The target is a small secreted protein from leotiomyceta.

Target sequence: MRHFALIVLPSFIALAQAALPKANEYKSGDCSGDINFPHHSDTLTDVTMDDTSHSVFLAGGEWAGFSQKGSEGCSGDLLGTMKGGCNNLDTDQEQRVACVKFNAFSG

Starting antibody Fv: VH: QVQLVQSGAEVKKPGSSVKVSCKASGGTSTSYYIHWVRQAPGQGLEWIGRINLYKGKANYNQKFKGRATITADKSTSTAYMELSSLRSEDTAVYYCARANPSSLGALGYWGQGTLVTVSS VL: QIQLTQSPSSLSASVGDRVTITCSASSSVNFIYWYQQKPGKAPKAWIYYASKLESGVPSRFSGSGSGTDYTLTISSLQPEDFATYYCQQILDLPATFGGGTKVEIK

Co-folded model of the target and the binder:
Amino acid sequence: MRHFALIVLPSFIALAQAALPKANEYKSGDCSGDINFPHHSDTLTDVTMDDTSHSVFLAGGEWAGFSQKGSEGCSGDLLGTMKGGCNNLDTDQEQRVACVKFNAFSG
Amino acid sequence: QVQLVQSGAEVKKPGSSVKVSCKASGGTSTSYYIHWVRQAPGQGLEWIGRINLYKGKANYNQKFKGRATITADKSTSTAYMELSSLRSEDTAVYYCARANPSSLGALGYWGQGTLVTVSS
Amino acid sequence: QIQLTQSPSSLSASVGDRVTITCSASSSVNFIYWYQQKPGKAPKAWIYYASKLESGVPSRFSGSGSGTDYTLTISSLQPEDFATYYCQQILDLPATFGGGTKVEIK
């Protein structure tokens, strides 16, 4: 008489995968038209905004906006948390957003 | 050299108002916010609010909304903080402060402080 | 609004001791700043973005942490490190400070 041993495999706890950080720049103010500069990877930290960009599409977690950009990334005033999705770089914060910084623990 | 110079100490009665000034000078203006922070004797730091010197828009700690008014005169690079309906608990040193542009929002430049004493 | 709780509120230690100060946030923040304040003086920015030292800050100071739990560490306490240390967040307005940690040298 064969005994069936019920093998209870451990369930893999499916960790929710955060979307990869995204900060795609657009020449338009509403993220319409072609991407001006694409940024979409798991290594994004500081993304400087090109002077010809007027909106940015942000995803993958929380982003902070800065009023200046420099050789080592974001600088100037901390403007605040950016919204997910499309942000107008010239009008959505109190100053033009020149740089966005990814909050690695938010997504 | 970035400098923040504040108006002198004041003694006020309960129920009155005080207006503290903060004149910014020196350096290239790449940080536009002036922050107001107070410290009661023997106590910690408390953020009151900030103003964009160029745009003139202010943000307030809700604790002070309705009593604090932060304004700016960009022609003189001077920010003002007015606190009304003063109480003894408002006795504090009032500081203005400004970000060091390279420090990701850290307040690297501070005024000398203005002591406001509220006593009956 | 984000509350920052510092621990301990005060401590006394000997020259050469390793000192650790903690700052706990009521919700996740990653833009924690530390200030040093000596009596009668305005605060000085000391550590920014949790772990980056301001110019002129001695290398015996370090900052670490993420999310809700942050530390300032002095690896070998010196007499000039007598001060009160404050943590701060400013990303989510209103900006908030911790209650401070007074460090006294024995």
């Amino acid at each position: 008489m064969r005994h069936f041993a019920l093998i209870v495999l451990p369930s893999f706890i499916a960790l929710a995968q955060a979307a990869l950080p995204k900060a795609n720049e657009y020449k338009s103010g509403d993220c319409s038209g072609d991407i001006n500069f694409p940024h979409h990877s798991d290594t994004l930290t500081d993304v400087t905004m090109d002077d010809t960009s007027h909106s940015v599409f942000l995803a993958g977690g929380e982003w902070a906006g800065f009023s200046q950009k420099g050789s080592e990334g974001c600088s100037g005033d901390l403007l605040g948390t950016m919204k997910g999705g499309c942000n107008n770089l010239d009008t959505d914060q109190e100053q033009r957003v020149a740089c966005v910084k990814f909050n690695a623990f938010s997504g | 050299q970035v400098q923040l110079v504040q108006s002198g100490a004041e003694v006020k009665k309960p129920g009155s108002s005080v207006k503290v000034s903060c004149k910014a000078s020196g350096g290239t203006s790449t940080s536009y916010y002036i922050h107001w922070v107070r410290q009661a004797p023997g106590q910690g730091l408390e953020w009151i609010g900030r103003i964009n010197l160029y745009k003139g828009k202010a943000n307030y700690n809700q604790k002070f909304k309705g009593r604090a008014t932060i304004t700016a005169d960009k022609s003189t690079s001077t920010a003002y903080m007015e606190l009304s309906s003063l109480r003894s608990e408002d006795t504090a040193v009032y500081y203005c402060a400004r970000a060091n542009p390279s420090s990701l929002g850290a307040l690297g430049y501070w005024g000398q402080g203005t002591l406001v004493t509220v006593s009956s | 609004q984000i509350q920052l709780t510092q621990s301990p509120s005060s401590l006394s230690a000997s020259v050469g001791d390793r000192v650790t100060i903690t700052c706990s946030a009521s919700s996740s923040v990653n833009f924690i700043y530390w200030y040093q304040q000596k009596p009668g003086k305005a605060p000085k920015a000391w550590i920014y973005y949790a772990s980056k030292l301001e110019s002129g800050v001695p290398s015996r100071f370090s900052g670490s942490g993420s999310g809700t739990d942050y530390t300032l560490t002095i690896s070998s306490l010196q007499p000039e490190d007598f001060a009160t240390y404050y943590c701060q967040q400013i990303l989510d307005l209103p900006a908030t400070f911790g209650g401070g940690t007074k460090v006294e040298i024995k």

All structures and binding outcomes here are computational predictions, and none has been measured.

What happens in the first trial, H:K57Q? In CDR-H2, H:Lys57 rests against the target's Glu94. (H: and L: mark the antibody's heavy and light chains, target residues have no prefix, and each chain is numbered sequentially.) The variant is expected to be a much weaker binder, so the starting design remains the current lead. No reliable bound arrangement emerges, but removing a positive charge beside Glu94 is a plausible cause.

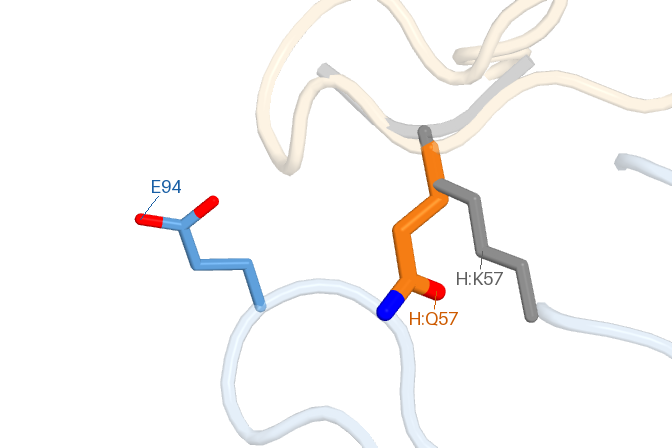
H:K57Q beside Glu94, with the old side chain in gray, the new one in orange and target residues in blue. Only one of the repeated predictions is pictured each time, with dashes for its possible hydrogen bonds; the description keeps to bonds found in a majority of the models.

How does L:N30D fare? L:Asn30, in CDR-L1, lies against Asn103 and Phe105. Predicted affinity is far lower than for the current lead, and the edit is dropped. The variant cannot be placed on the target with confidence. Since aspartate is nearly the same shape as asparagine, the likely trouble is its negative charge or the missing amide.

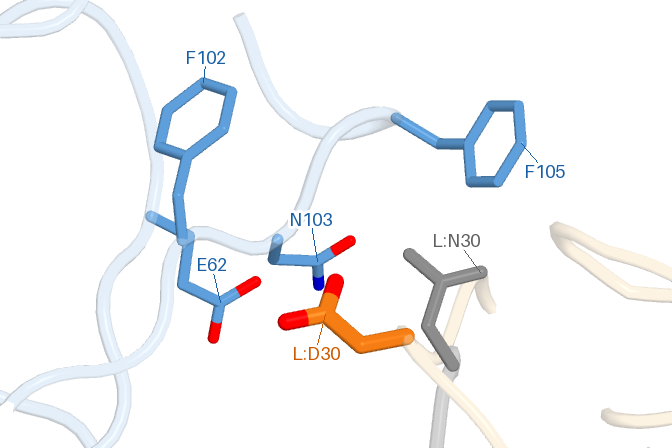
L:N30D laid onto the earlier design's pose, near Glu62, Phe102, Asn103 and Phe105.

What does H:N100S do in CDR-H3? H:Asn100 has no consistent contact with the target. The variant is predicted to bind more weakly and is set aside. Serine only grazes Gly76, while L:Asn30 loses its contact with Phe105 and L:Asp92 its hydrogen bond to Thr81. These losses on the other chain suggest that H:Asn100 helps shape the loop and seat the antibody.

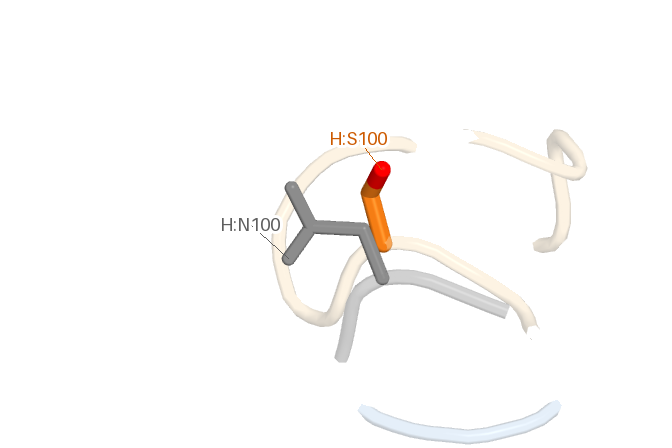
H:N100S, with no target residue close enough to be drawn.

What comes of L:A50V? L:Ala50, in CDR-L2, makes no lasting contact with the target. The edit is expected to enhance affinity and becomes part of the current lead. Valine reaches Phe105, L:Tyr49 now meets that residue too, and the framework's L:Gly67 forms a backbone-to-backbone hydrogen bond with it. The two extra methyl groups probably complete a nonpolar seat for the aromatic ring.

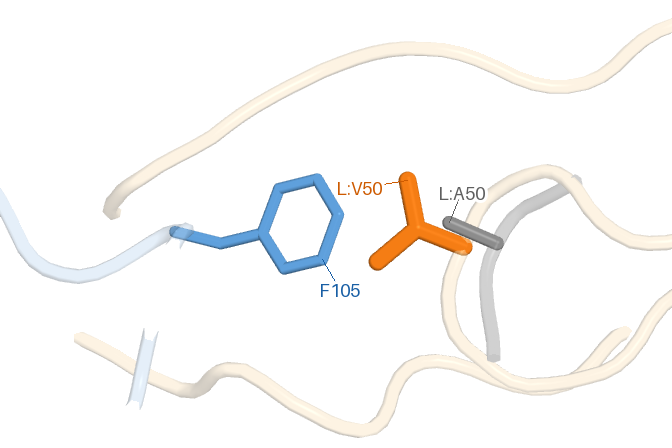
L:A50V and the target's Phe105.

Does H:T30A change anything? H:Thr30, in CDR-H1, leans on Gln68. Predicted affinity is about the same, and the current lead keeps threonine. Alanine still touches Gln68, so the hydroxyl seems dispensable. Nearby, H:Ser31 gains a hydrogen bond to Asp77 and H:Tyr33 loses contact with Leu79.

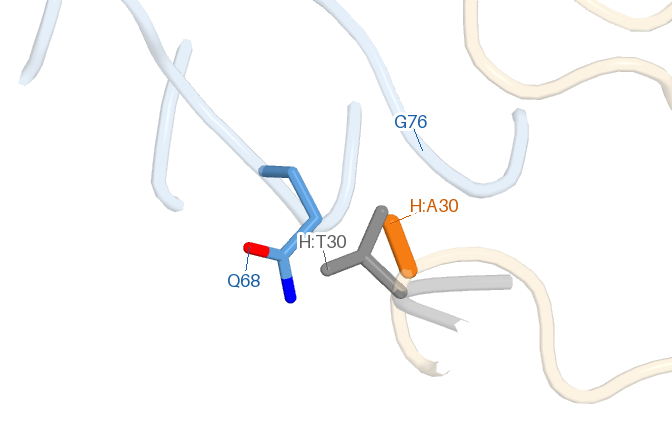
H:T30A with Gln68 and Gly76.

What is the effect of H:Y32K, in the same loop? H:Tyr32 hydrogen-bonds to Asp77 through its backbone. This variant is predicted to bind more tightly and takes over as the current lead. Lysine keeps the backbone bond and lies against Gln95, while H:Ser31 bonds to Asp77. That serine bond also appears with H:T30A, to no net benefit, so a likelier explanation is that a positive charge suits the acidic surroundings of Asp77 and Glu94, although lysine forms no salt bridge in the model.

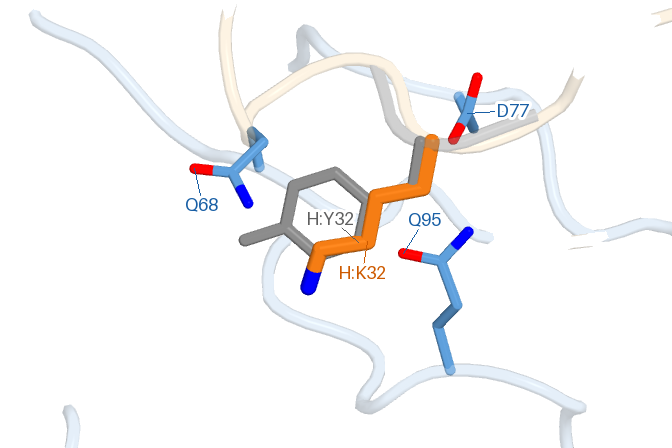
H:Y32K among Gln68, Asp77 and Gln95.

How does L:V50A play out with H:Lys32 in place? L:Val50 sits against Phe105. With alanine, the design is expected to be a far weaker binder, so valine stays. Alanine falls short of the target, and the backbone bond between L:Gly67 and Phe105 disappears. On the heavy chain, H:Tyr33 lets go of Leu79 and H:Lys55 loses its hydrogen bond to the Glu94 backbone. The hold on Phe105 thus appears to steady the wider interface.

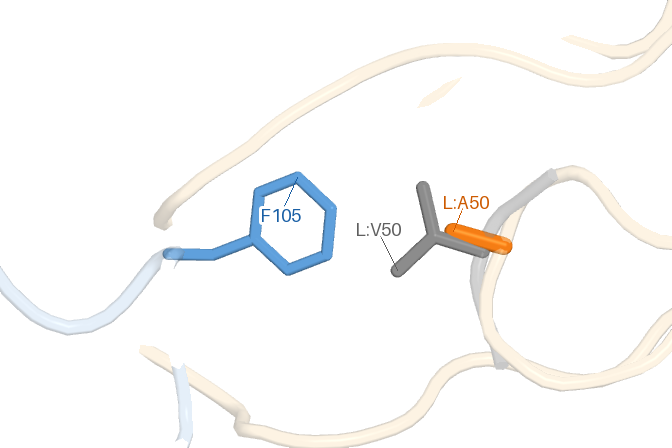
L:V50A and the target's Phe105.

What about L:V29N in CDR-L1? L:Val29 only brushes Asn103 and Ser106. Predicted affinity is higher, and the edit joins L:A50V and H:Y32K in the current lead. Asparagine rests on Glu62 and hydrogen-bonds to Thr81 and Asn103, so its amide probably suits this polar patch in a way valine cannot. The neighbors adjust: L:Ser28 gains a backbone-to-backbone bond with Gly107, L:Phe31 replaces L:Asn30 in packing against Asn103, and L:Leu91 loses contact with Thr81.

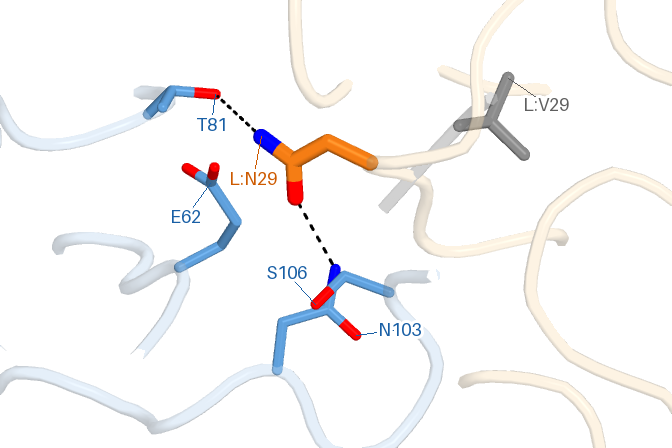
L:V29N with Glu62, Thr81, Asn103 and Ser106.

What follows from H:Y33F? In CDR-H1, H:Tyr33 touches Asp77, Leu79, Glu94 and Gln95, and hydrogen-bonds to Glu94. The variant is predicted to bind about as tightly as the current lead and is not adopted. Phenylalanine keeps that packing and adds a backbone hydrogen bond to Asp77. Glu94 loses the hydroxyl and H:Asn52 as partners, but gains a salt bridge with H:Lys57 and a hydrogen bond with H:Asn59, which may compensate.

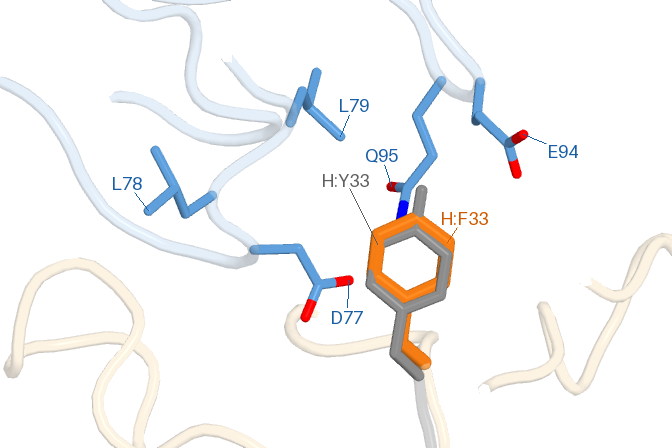
H:Y33F with Asp77, Leu78, Leu79, Glu94 and Gln95.

How does the design respond to H:T30H? H:Thr30 still rests against Gln68. The edit is expected to leave affinity essentially unchanged, and threonine is retained. Histidine preserves the contact and adds a hydrogen bond to Gln68, perhaps gaining little over the bonds both would make with water. With threonine, alanine and histidine faring alike, this position looks permissive.

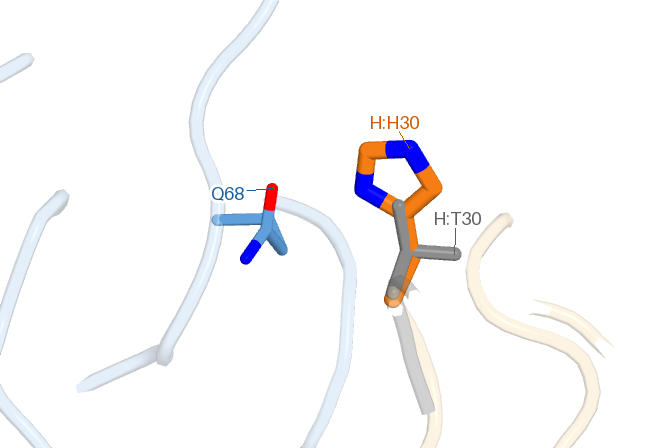
H:T30H beside Gln68.

What does the trial of H:G105E show? H:Gly105, in CDR-H3, makes only glancing contact with Phe66 and Leu78. The edit is expected to reduce affinity sharply and is discarded. Glutamate lies against Leu78 and hydrogen-bonds to its backbone, but brings a negative charge close to Asp77. H:Tyr33 parts from Gln95 and H:Asn52 from Glu94, although H:Arg50 gains a salt bridge with Glu94. Fitting a side chain here probably disturbs the interface, with repulsion adding to the cost.

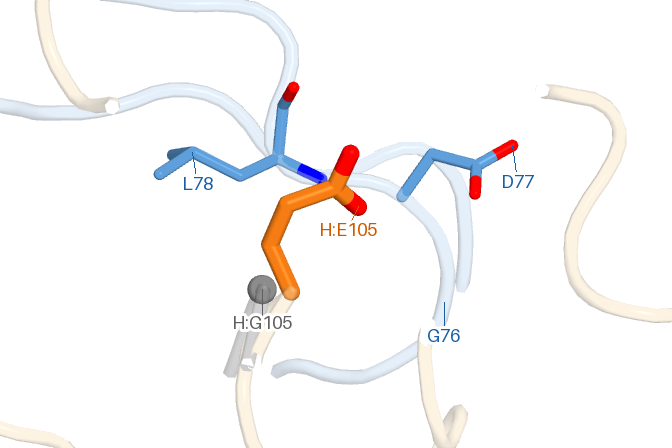
H:G105E near Gly76, Asp77 and Leu78.

Does L:S28T make a difference? L:Ser28, in CDR-L1, shares a backbone-to-backbone hydrogen bond with Gly107. Predicted affinity hardly moves, and serine stays. Threonine makes the same bond, as seems reasonable for a contact that does not involve the side chain.

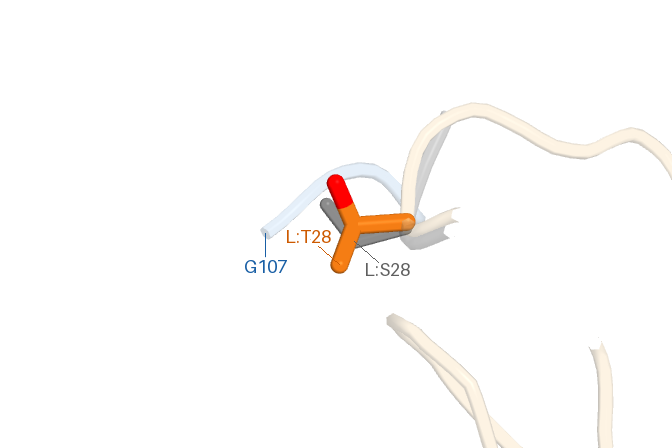
L:S28T beside Gly107.

Where does L:N30E take the design? In the current lead, the backbone of L:Asn30 hydrogen-bonds to Asn103. The variant is predicted to bind much more weakly and is not kept. Glutamate lies along Asn103, Ala104 and Phe105 and bonds to the Ala104 backbone, while L:Phe31 reaches Lys101 and L:Ile90 reaches Leu78. In exchange, L:Ser28 loses Gly107, L:Asn29 loses Glu62, and H:Asn52 loses its bond to Glu94. Both acids tried here fare badly, which suggests that negative charge is unwelcome, possibly because Glu62 is nearby.

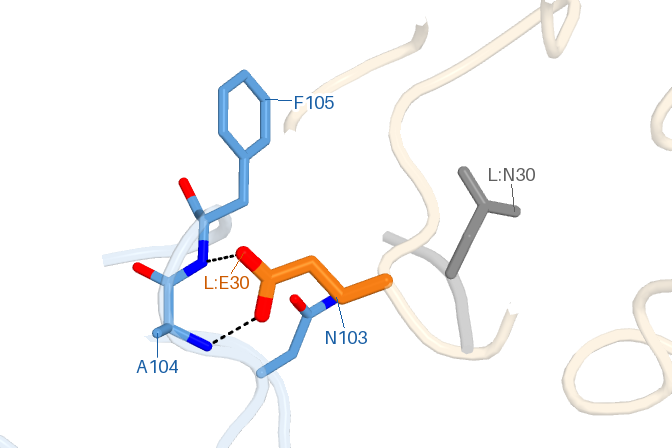
L:N30E with Asn103, Ala104 and Phe105, the old binder laid onto the new pose.

What happens with H:N52D in CDR-H2? H:Asn52 touches Glu94 and hydrogen-bonds to it. Predicted affinity is far lower, leaving the current lead in place. Aspartate merely skims Gln95, and L:Asn29 loses its contacts with Glu62, Thr81 and Asn103. Replacing a hydrogen-bond donor with a carboxylate probably repels Glu94 and shifts the antibody enough to affect the light chain.

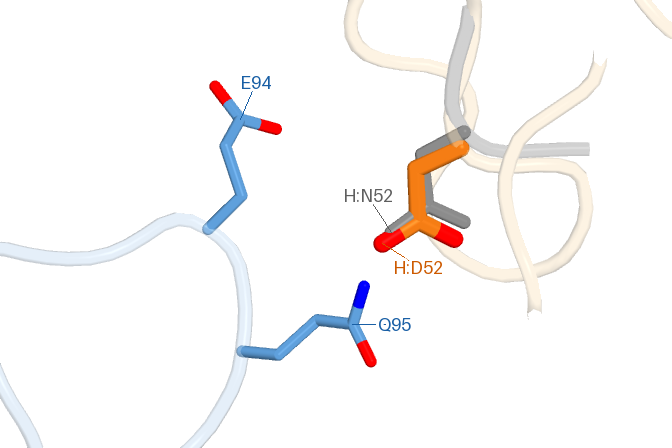
H:N52D with Glu94 and Gln95.

How does H:G105F turn out? H:Gly105 is just within reach of Phe66 and Leu78. The variant is expected to be a much weaker binder, and glycine is retained. There is no dependable model of this complex from which to read contacts. Still, the poor showing of both an aromatic and an acidic residue suggests that there is little room here, or that the loop needs the backbone freedom of glycine.

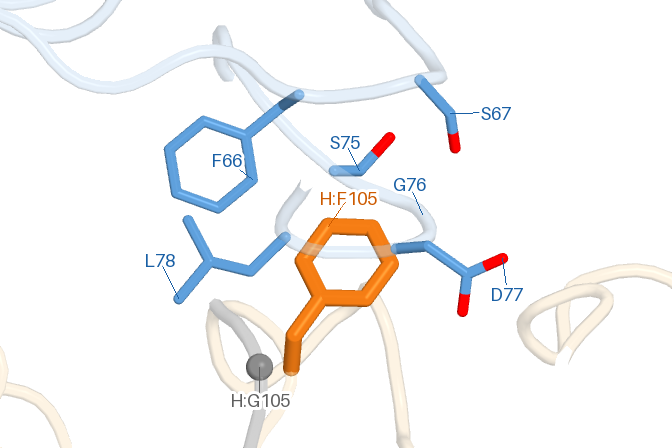
H:G105F laid onto the earlier design's pose, near Phe66, Gly76, Asp77 and Leu78.

What is the result of L:F31H? The ring of L:Phe31, in CDR-L1, nestles against Ala64, Leu78 and Asn103. The edit is expected to reduce affinity greatly and is left behind. The variant's position on the target is too uncertain to describe. Histidine is smaller and more polar than phenylalanine, and presumably a poor match for the nonpolar surface of Ala64 and Leu78.

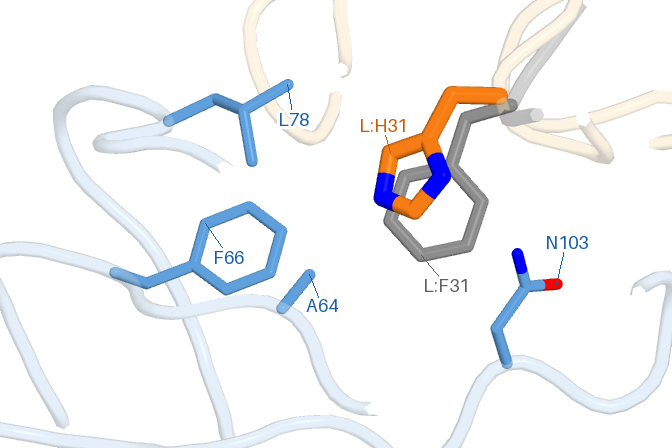
L:F31H laid onto the earlier design's pose, with Ala64, Phe66, Leu78 and Asn103.

What does H:L104D do in CDR-H3? H:Leu104 contacts Phe66, Cys74 and Lys101. The variant is expected to be a comparable binder, so the current lead keeps leucine. Aspartate gives up Cys74 but still meets Phe66 and Lys101, forming a salt bridge with the latter. L:Phe31 also reaches Lys101 and L:Tyr49 bonds to the Ala104 backbone, while L:Lys52 comes near the like charge of Lys101 and H:Ser31 loses its bond to Asp77. The gains and losses seem to cancel.

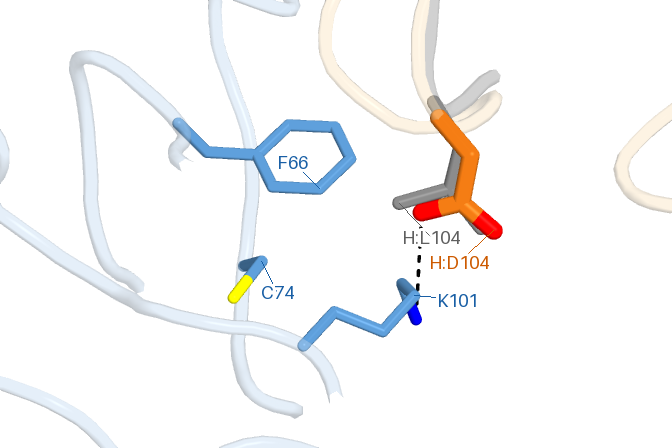
H:L104D with Phe66, Cys74 and Lys101.

How does L:N29S compare with the current lead? L:Asn29 touches Glu62 and hydrogen-bonds to Thr81 and Asn103. Predicted affinity is much the same, and asparagine stays. Serine hydrogen-bonds to Glu62 instead, and the backbone bond from L:Asn30 to Asn103 is lost. Taken with the valine result, this suggests that a small polar side chain matters more here than any particular partner.

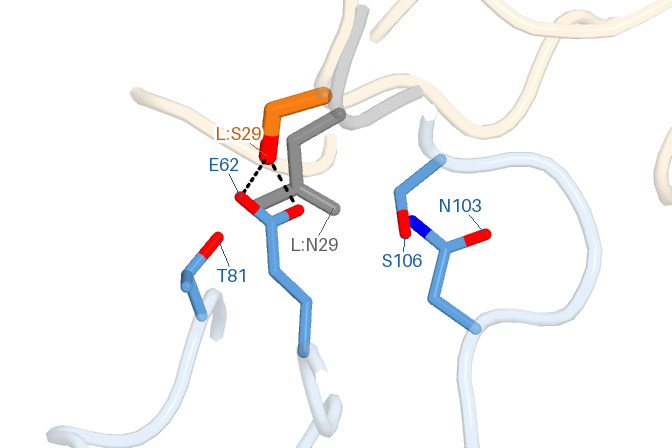
L:N29S with Glu62, Thr81, Asn103 and Ser106.

Which design comes out best overall? It is the one carrying L:A50V, H:Y32K and L:V29N, which is predicted to bind far more tightly than the starting antibody and has a confidently modelled interface.

Final design: VH: QVQLVQSGAEVKKPGSSVKVSCKASGGTSTSKYIHWVRQAPGQGLEWIGRINLYKGKANYNQKFKGRATITADKSTSTAYMELSSLRSEDTAVYYCARANPSSLGALGYWGQGTLVTVSS VL: QIQLTQSPSSLSASVGDRVTITCSASSSNNFIYWYQQKPGKAPKAWIYYVSKLESGVPSRFSGSGSGTDYTLTISSLQPEDFATYYCQQILDLPATFGGGTKVEIK

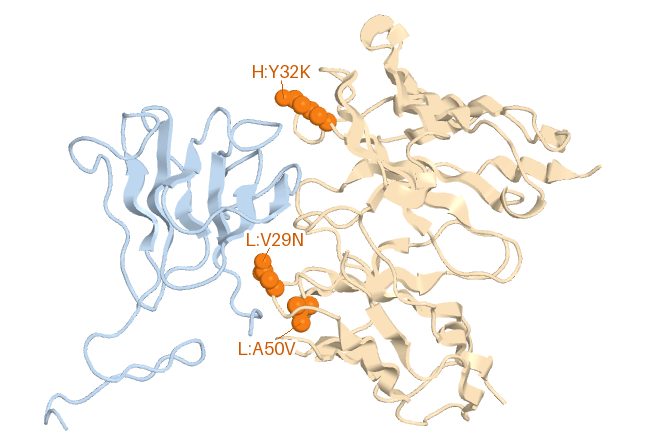
The whole final complex, with the target in pale blue, the binder in pale orange and the side chains that differ from the start as orange spheres.

What, then, does this target want from a binder? On the light chain, the predictions favor nonpolar packing at two sites: L:Val50, helped by L:Tyr49, against Phe105, and L:Phe31 against Ala64 and Leu78. They also favor a small hydrogen-bonding residue at L:29, either asparagine or serine, facing Glu62, Thr81 and Asn103. L:Leu91 on Leu78 and Gly80 and L:Asp92 on Thr81 add to this side, though neither is varied.

On the heavy chain, they favor positive charges and hydrogen-bond donors around the acidic Asp77 and Glu94, namely H:Lys32, H:Asn52 and H:Lys57, with either tyrosine or phenylalanine at H:33. In CDR-H3 they favor keeping H:Asn100 and H:Gly105, little as these touch the target. H:30 and L:28 tolerate the edits tried, and H:104 accepts leucine or an aspartate paired with Lys101.

The predictions argue against acids at L:30 and H:52, large side chains at H:105, histidine at L:31, alanine at L:50 and glutamine in place of H:Lys57.